# Designing a minibinder against a Leptospira thioester hydrolase

A phenylalanine in a loop near the start of the target chain marks this site. It leads into a strand with backbone available for pairing, with a helix and another strand nearby. The target is an acyl-CoA thioester hydrolase of the YbgC/YbaW family from Leptospira, possibly one domain of it, and the binder is a 76-residue miniprotein. All structures and outcomes here are computed, and none is measured in an experiment.

Target: MKSKENNFQYSFRVRYSEVDSQGIVFNANYLNYLDVAITEYFRSKGISYSEFIERYQLDFHVVQSLIDYRNGAKFDDVLDVLLSPSYKSSKIYWSFQIKCSEKNICSGMLTYITVSHVTKKIVSLPEEVGRLLEFSVKVDTKE

Starting binder: SEEERRANMMVNPEIVVPDDGQRERIVRLAKEFMERQDFPSLAIWKEGDNIVVQFNVARGRVPLLRELERELKALQ

Folding the sequences together gives this model.
Amino acid sequence: MKSKENNFQYSFRVRYSEVDSQGIVFNANYLNYLDVAITEYFRSKGISYSEFIERYQLDFHVVQSLIDYRNGAKFDDVLDVLLSPSYKSSKIYWSFQIKCSEKNICSGMLTYITVSHVTKKIVSLPEEVGRLLEFSVKVDTKE
Amino acid sequence: SEEERRANMMVNPEIVVPDDGQRERIVRLAKEFMERQDFPSLAIWKEGDNIVVQFNVARGRVPLLRELERELKALQ
Repeated sequence: MKSKENNFQYSFRVRYSEVDSQGIVFNANYLNYLDVAITEYFRSKGISYSEFIERYQLDFHVVQSLIDYRNGAKFDDVLDVLLSPSYKSSKIYWSFQIKCSEKNICSGMLTYITVSHVTKKIVSLPEEVGRLLEFSVKVDTKE
Repeated sequence: SEEERRANMMVNPEIVVPDDGQRERIVRLAKEFMERQDFPSLAIWKEGDNIVVQFNVARGRVPLLRELERELKALQ
């Protein structure tokens, strides 16, 4: 079985407003970087997030953020956000890595839950949406 | 002016080139171009047999992408 390679990358330069007095990116800003990268992921599939919400009447809510911080990023660094999304039932798993050149800045996974905009209840992600957004189907081979 | 406002509008132009096994080189060239031109960001993904490179840039600066497009196509 061929290993799945990260196909989506979003790259940007760290701005001065994103760093502390030591020039190190505030940890909370990594969540903002991930949010922007996910928004750009939707755009790469041909639909903005706002168009998606209107068309499919679905909302996504973050239910877990798991981030392993390895190295600090500095002002003027160029960061690469690598996203590998998958889904199972109502959950979307945004596996991610953030790098600066060869250095691993942080990695982990954001878990979203799919909610009907109309009923406000948790629903399974429609298979047609999974195909549109090219989410892989998560197969849990670990306990 | 309206012309200045339109030129400053941020847009997301794309360059599409065959993958042909050169993704790492394409990524490196695109990132170097982003840095050289001081563009805010870029996104790169695979779409079928192609690599798509999308920039976030002011509309007035879109013509600069022709240089990168020529460089990436020369890898073919």

At the start, the binder's strand 2 pairs with the target's strand, binder L42 with target S11 and binder I44 with target Q9. Binder A43 and W45 rest against that phenylalanine, F8, while the binder's helix 2 reaches target N7, V78 and D80. Each trial mutates the reference, the best binder so far, and is compared with it.

## Helix 2 and the adjoining segments

Trial 1. What does M34->Q do in helix 2?

Prediction: The variant is far less likely to bind, by the model. Binder M34 lies against target V78, and with glutamine no reliable bound arrangement emerges. A polar amide is probably a poor substitute for methionine on this hydrophobic spot. M34 stays.

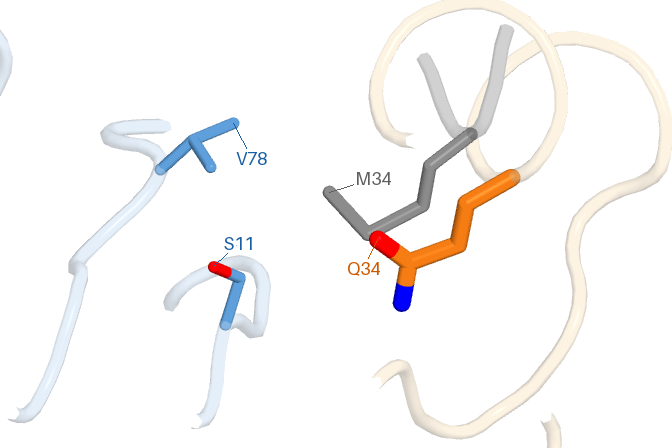
M34->Q beside target S11 and V78, with the old side chain gray, the new one orange and target residues blue. The close-ups each come from a single predicted structure, whose polar contacts are dashed; the text follows the consensus of the predictions, so the two can differ.

Trial 2. How does the binder fare with R23->F in helix 2 and S41->E in the loop before strand 2?

Prediction: The pair underperforms in silico and is dropped. Arginine hydrogen-bonds to the backbone of target N7, whereas phenylalanine can only lean on N6 and N7. Glutamate keeps serine's contacts with target Y10 and F12. Binder A43 loses target F8, although binder P40, W45 and K46 gain polar contacts. Either mutation could be responsible.

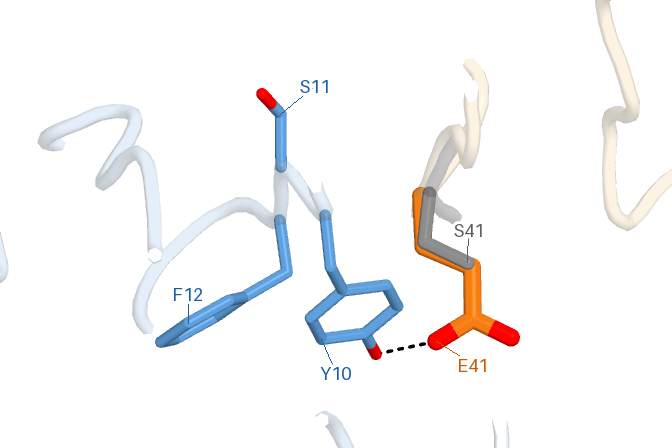
S41->E with target Y10, S11 and F12.

Trial 3. What follows from E24->Q in helix 2?

Prediction: The computed outcome is about the same. Neither side chain makes lasting contact with the target, so the charge seems to matter little. E24 stays.

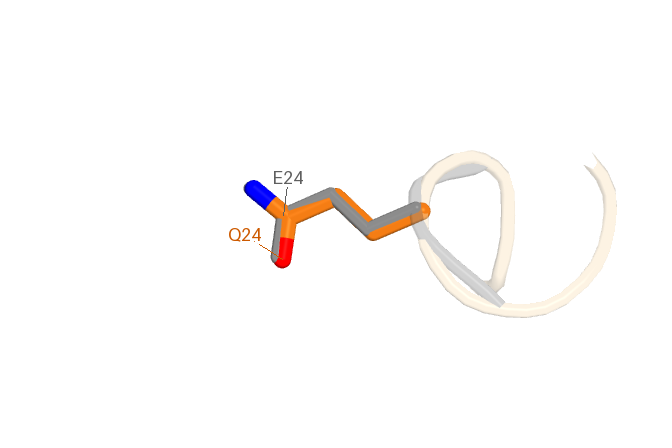
E24->Q, with no target residue near enough to draw.

Trial 4. What is the effect of L42->V in strand 2?

Prediction: The mutation is computed to be favorable, and V42 enters the reference. The backbone hydrogen bond to target S11 survives, though leucine's side-chain contact with it goes. Binder M34 gains target F12, and binder K46 slips away from target N7. Valine, being beta-branched, suits strands and may steady the pairing.

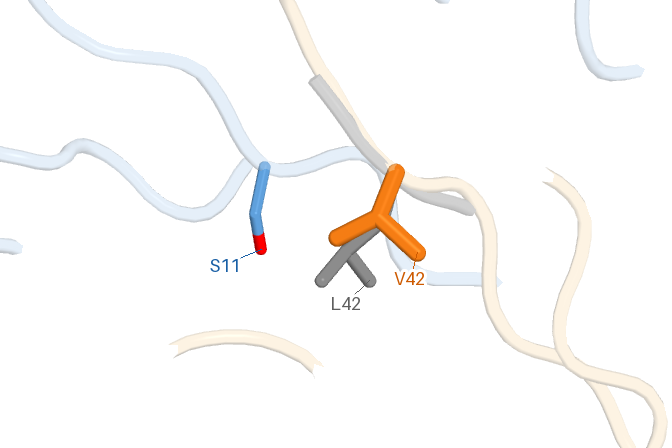
L42->V beside target S11.

Trial 5. How does D20->N play out in a binder loop?

Prediction: The variant is level with the reference in silico. Aspartate and asparagine alike have no persistent partner on the target, and D20 is retained.

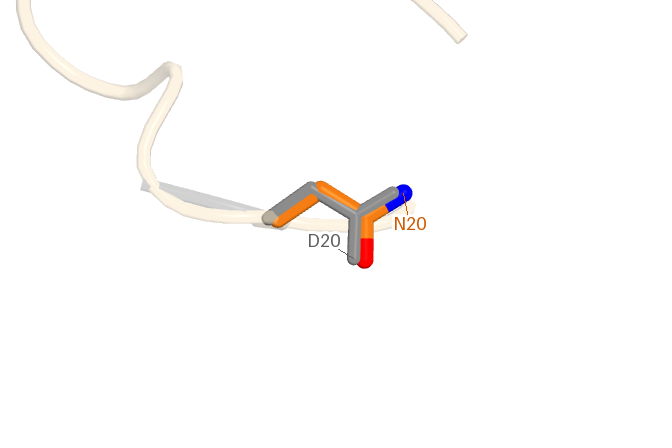
D20->N, with no target residue in drawing range.

## The end of strand 2

Trial 6. What happens with K46->N?

Prediction: This variant outperforms in silico and becomes the reference. Lysine only grazes target N7. Asparagine hydrogen-bonds to N7, nestles against target N6 and pairs with it backbone to backbone. A short, neutral amide appears to suit this asparagine-rich loop and let the strand pairing extend.

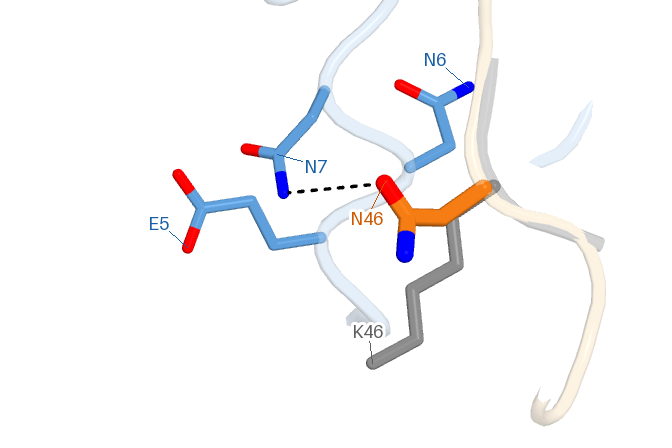
K46->N with target E5, N6 and N7.

Trial 7. And N46->E at the same position?

Prediction: By the model, the binder is now less likely to bind. Glutamate touches target N7 but gives up the hydrogen bond to it and the pairing with N6. It is longer than asparagine and its side chain cannot donate a hydrogen bond, either of which may spoil the fit. N46 stays.

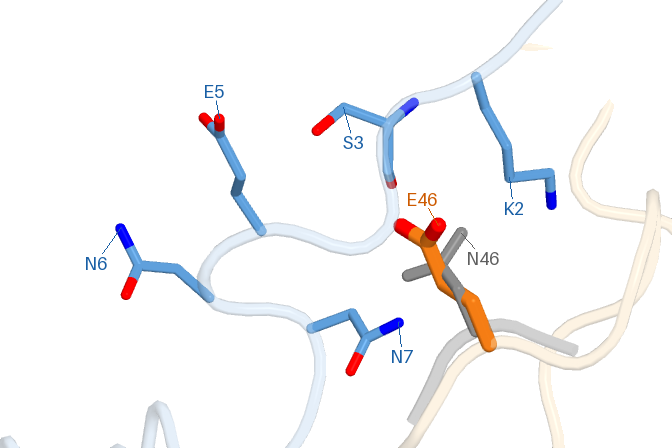
N46->E among target K2, S3, E5, N6 and N7.

## The loop and helix beside the target's strand

Trial 8. What comes of F39->V in the loop before strand 2?

Prediction: The mutation is computed to be neutral and is not kept. Phenylalanine just brushes target R15, and valine has no stable contact. Binder M34 picks up target S11, without evident benefit.

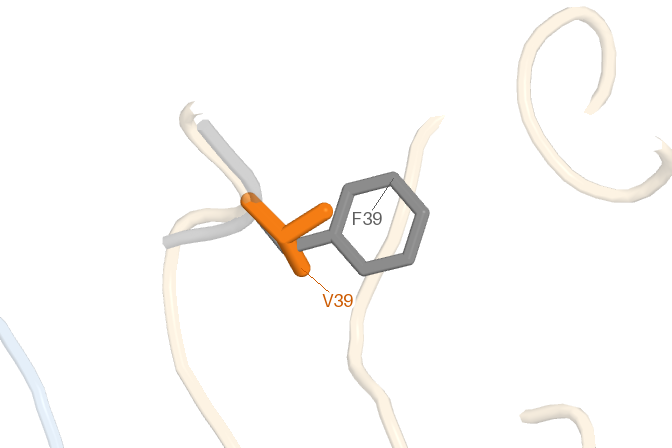
F39->V, with no target residue close enough to show.

Trial 9. What do M34->L in helix 2 and Q54->M in strand 3 do together?

Prediction: The combination is computed to be unfavorable and is set aside. Methionine at 34 sits against target F12 and V78, which leucine only skims. The new methionine at 54 leans on target R43, which glutamine hardly reaches. Binder K31 loses target S11, and binder E35 trades its salt bridge with target R13 for a hydrogen bond from its backbone. Branched leucine may lack methionine's reach, but this trial cannot separate the mutations.

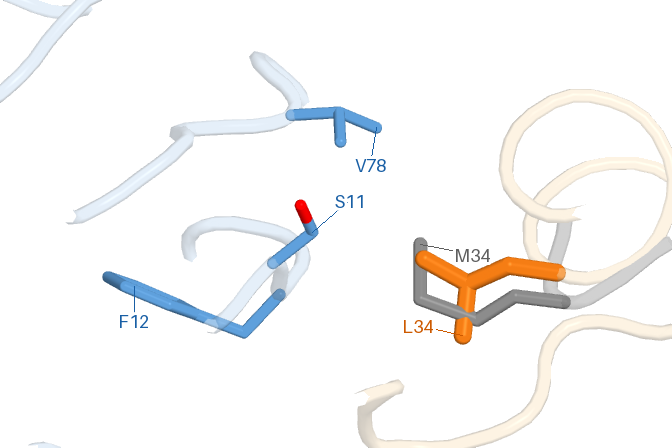
M34->L with target S11, F12 and V78.

Trial 10. How does F39->L compare?

Prediction: The model finds binding about as likely as before. Like valine, leucine gives up the faint touch on target R15, so the ring seems to add little to the interface. F39 remains.

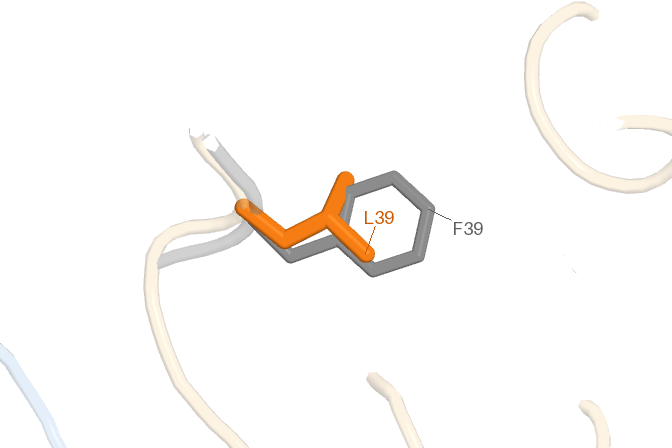
F39->L, with no target residue near enough to appear.

## Strand 2 and helix 2

Trial 11. What is the result of A43->E with I44->V, in the middle of strand 2?

Prediction: The variant underperforms by a wide margin in silico and is discarded. In the reference, binder A43 fits against target F8 and binder I44 pairs with target Q9. Afterward, the model cannot place the binder with confidence. Valine is a conservative replacement, so a larger, charged side chain pressed against F8 is the likelier cause, though it is not tested alone.

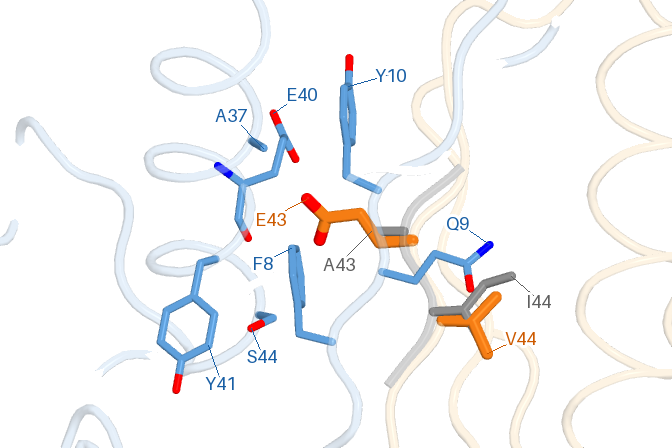
A43->E and I44->V laid onto the reference pose, with target F8, Q9, Y10, E40 and S44 among the residues drawn.

Trial 12. What does N46->L do at the strand's end?

Prediction: It is computed to be unfavorable, so N46 stays. Leucine rests on target N7 but loses the hydrogen bond to it and the pairing with N6. Leucine is close to asparagine in size, so size alone seems insufficient. Lysine, glutamate and leucine all trail the short amide.

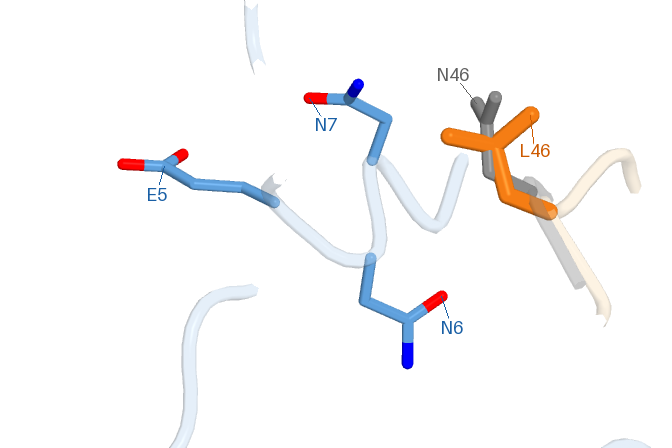
N46->L with target E5, N6 and N7.

Trial 13. How does the binder respond to K31->H in helix 2 with A43->Q in strand 2?

Prediction: Binding becomes much less likely, by the model, and neither mutation is kept. Binder K31 lies along target S11 and forms a salt bridge with target D80, while binder A43 meets target F8. The variant has no trustworthy pose. Histidine, shorter and mostly uncharged, is a poor partner for D80, and glutamine may crowd F8. Both variants that enlarge position 43 fare very poorly, but each carries another mutation.

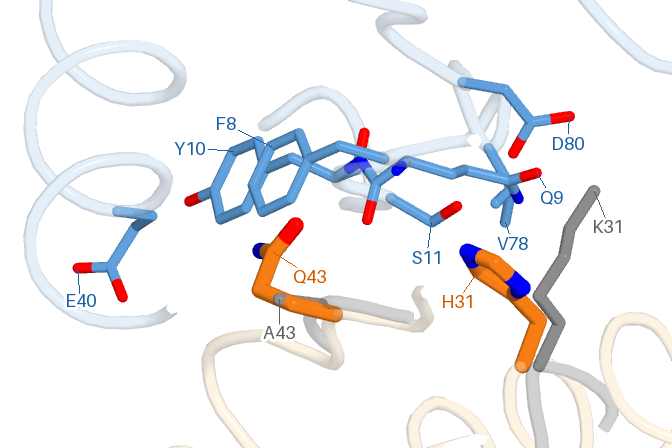
K31->H and A43->Q laid onto the reference pose, with target F8, S11 and D80 among the residues drawn.

## The charged rim

Trial 14. What changes with E35->D in helix 2?

Prediction: In silico, the variant roughly matches the reference. The shorter aspartate keeps the salt bridge with target R13 but no longer lies against R13 or V78. That packing appears dispensable. E35 stays.

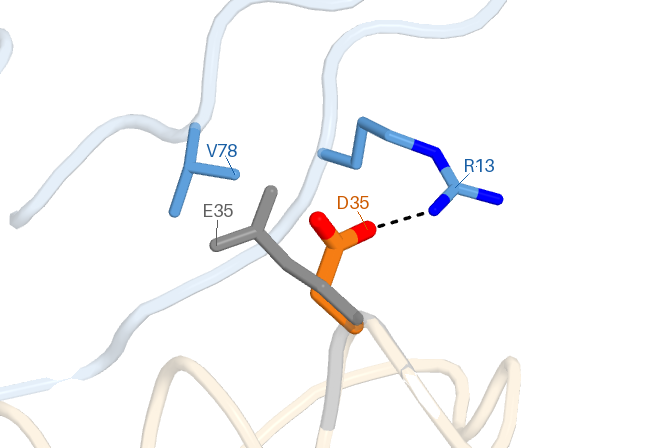
E35->D with target R13 and V78.

Trial 15. What do E14->R in strand 1 and D38->N in the loop after helix 2 bring?

Prediction: Together they outperform the reference in silico, and both are carried forward. Glutamate at 14 has no regular partner, whereas the long arginine donates a hydrogen bond to the backbone of S44 in the target's helix. Asparagine at 38 forfeits aspartate's salt bridge with target R15, and binder N46 loses its hydrogen bond to target N7. The new bond or the more positive overall charge may outweigh these losses, but neither mutation can be credited alone.

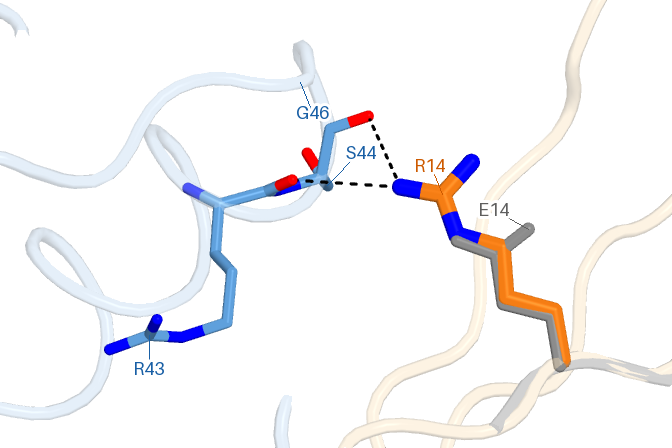
E14->R with target R43, S44 and G46.

## From strand 2 back to helix 2

Trial 16. What is the outcome of W45->P in strand 2?

Prediction: The mutation is computed to be strongly unfavorable, and W45 stays. Tryptophan covers target F8 and S44. With proline the binder adopts a different pose, where this residue only glances off target Y69. Proline removes both the broad aromatic surface and a backbone NH, and probably distorts the strand.

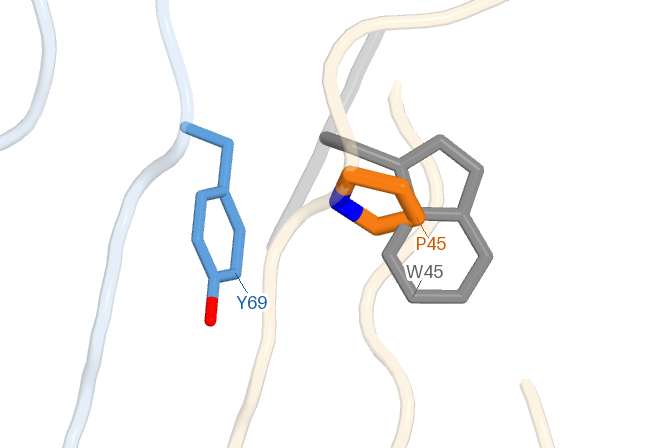
W45->P near target Y69, with the old binder laid onto the new pose.

Trial 17. What about S41->G, just before strand 2?

Prediction: The variant is more likely to bind, by the model, and becomes the reference. Serine sits against target Y10 and F12, while glycine makes only slight contact with Y10, S11 and F12. Binder N12 also loses target R43. The contacts do not explain the gain. Glycine's backbone freedom may ease the entry into the strand.

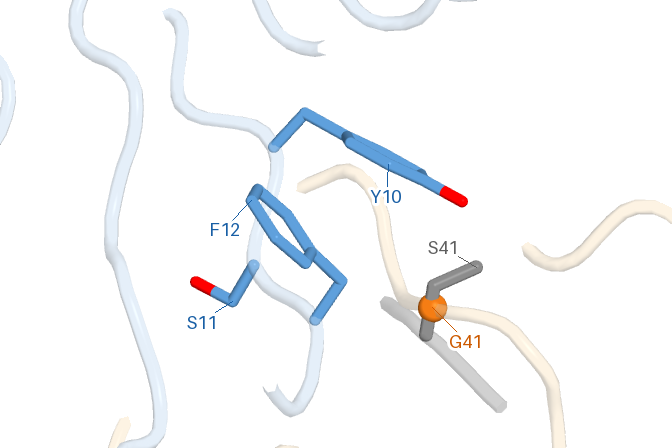
S41->G with target Y10, S11 and F12.

Trial 18. What does the charge reversal E35->R do in helix 2?

Prediction: It is computed to make little difference, and E35 is kept. Both side chains touch target V78. Arginine gains a salt bridge with target D76 but brings its positive charge close to target R13, and these effects may cancel.

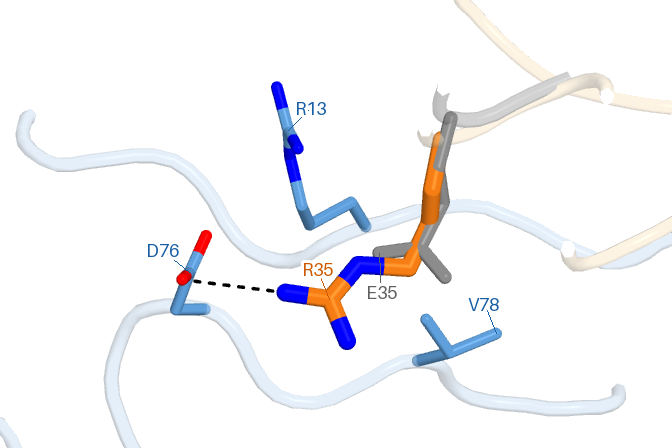
E35->R with target R13, D76 and V78.

## The resulting complex

The best design overall is the reference from trial 17, carrying E14->R, D38->N, S41->G, L42->V and K46->N. It far outperforms the starting binder in silico, and its interface is predicted with confidence.

Final binder: SEEERRANMMVNPRIVVPDDGQRERIVRLAKEFMERQNFPGVAIWNEGDNIVVQFNVARGRVPLLRELERELKALQ

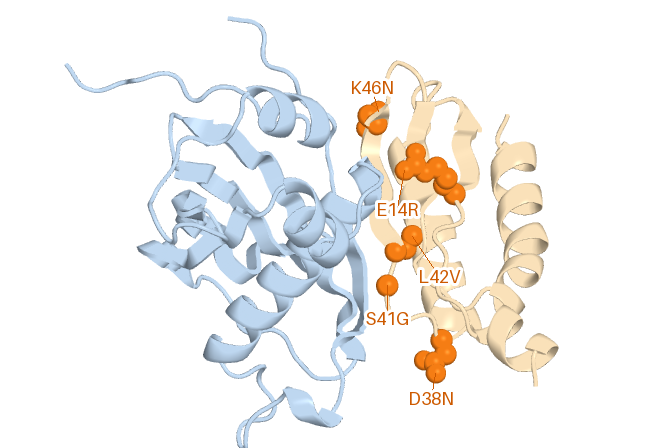
The whole final complex, with the target pale blue, the binder pale orange and side chains that differ from the start as orange spheres.

## What this target wants from a binder

The predictions favor a strand that pairs with the target's backbone, through binder V42 to target S11, I44 to Q9 and N46 to N6. They prefer glycine at the strand's entry, position 41, beta-branched valine at 42 and a short amide at 46. Target F8 is met by small A43 and broad, aromatic W45.

On helix 2, the favored design has flexible, hydrophobic M34 against target F12 and V78, and positive K31 opposite target D80. Binder R23 hydrogen-bonds to target Q9 and the backbone of N7. At the rim, binder R14 and Q54 bond to the backbone of the target's helix, and binder N56 rests on target R43. Binder N38, favored together with R14, hydrogen-bonds to target R15 in the final model. Binder positions 20, 24, 35 and 39 tolerate the replacements tried.

The predictions argue against glutamine at 34, proline at 45, and lysine, glutamate or leucine at 46. On the less certain evidence of paired mutations, they also discourage enlarging A43, replacing R23 or K31, and placing leucine at 34.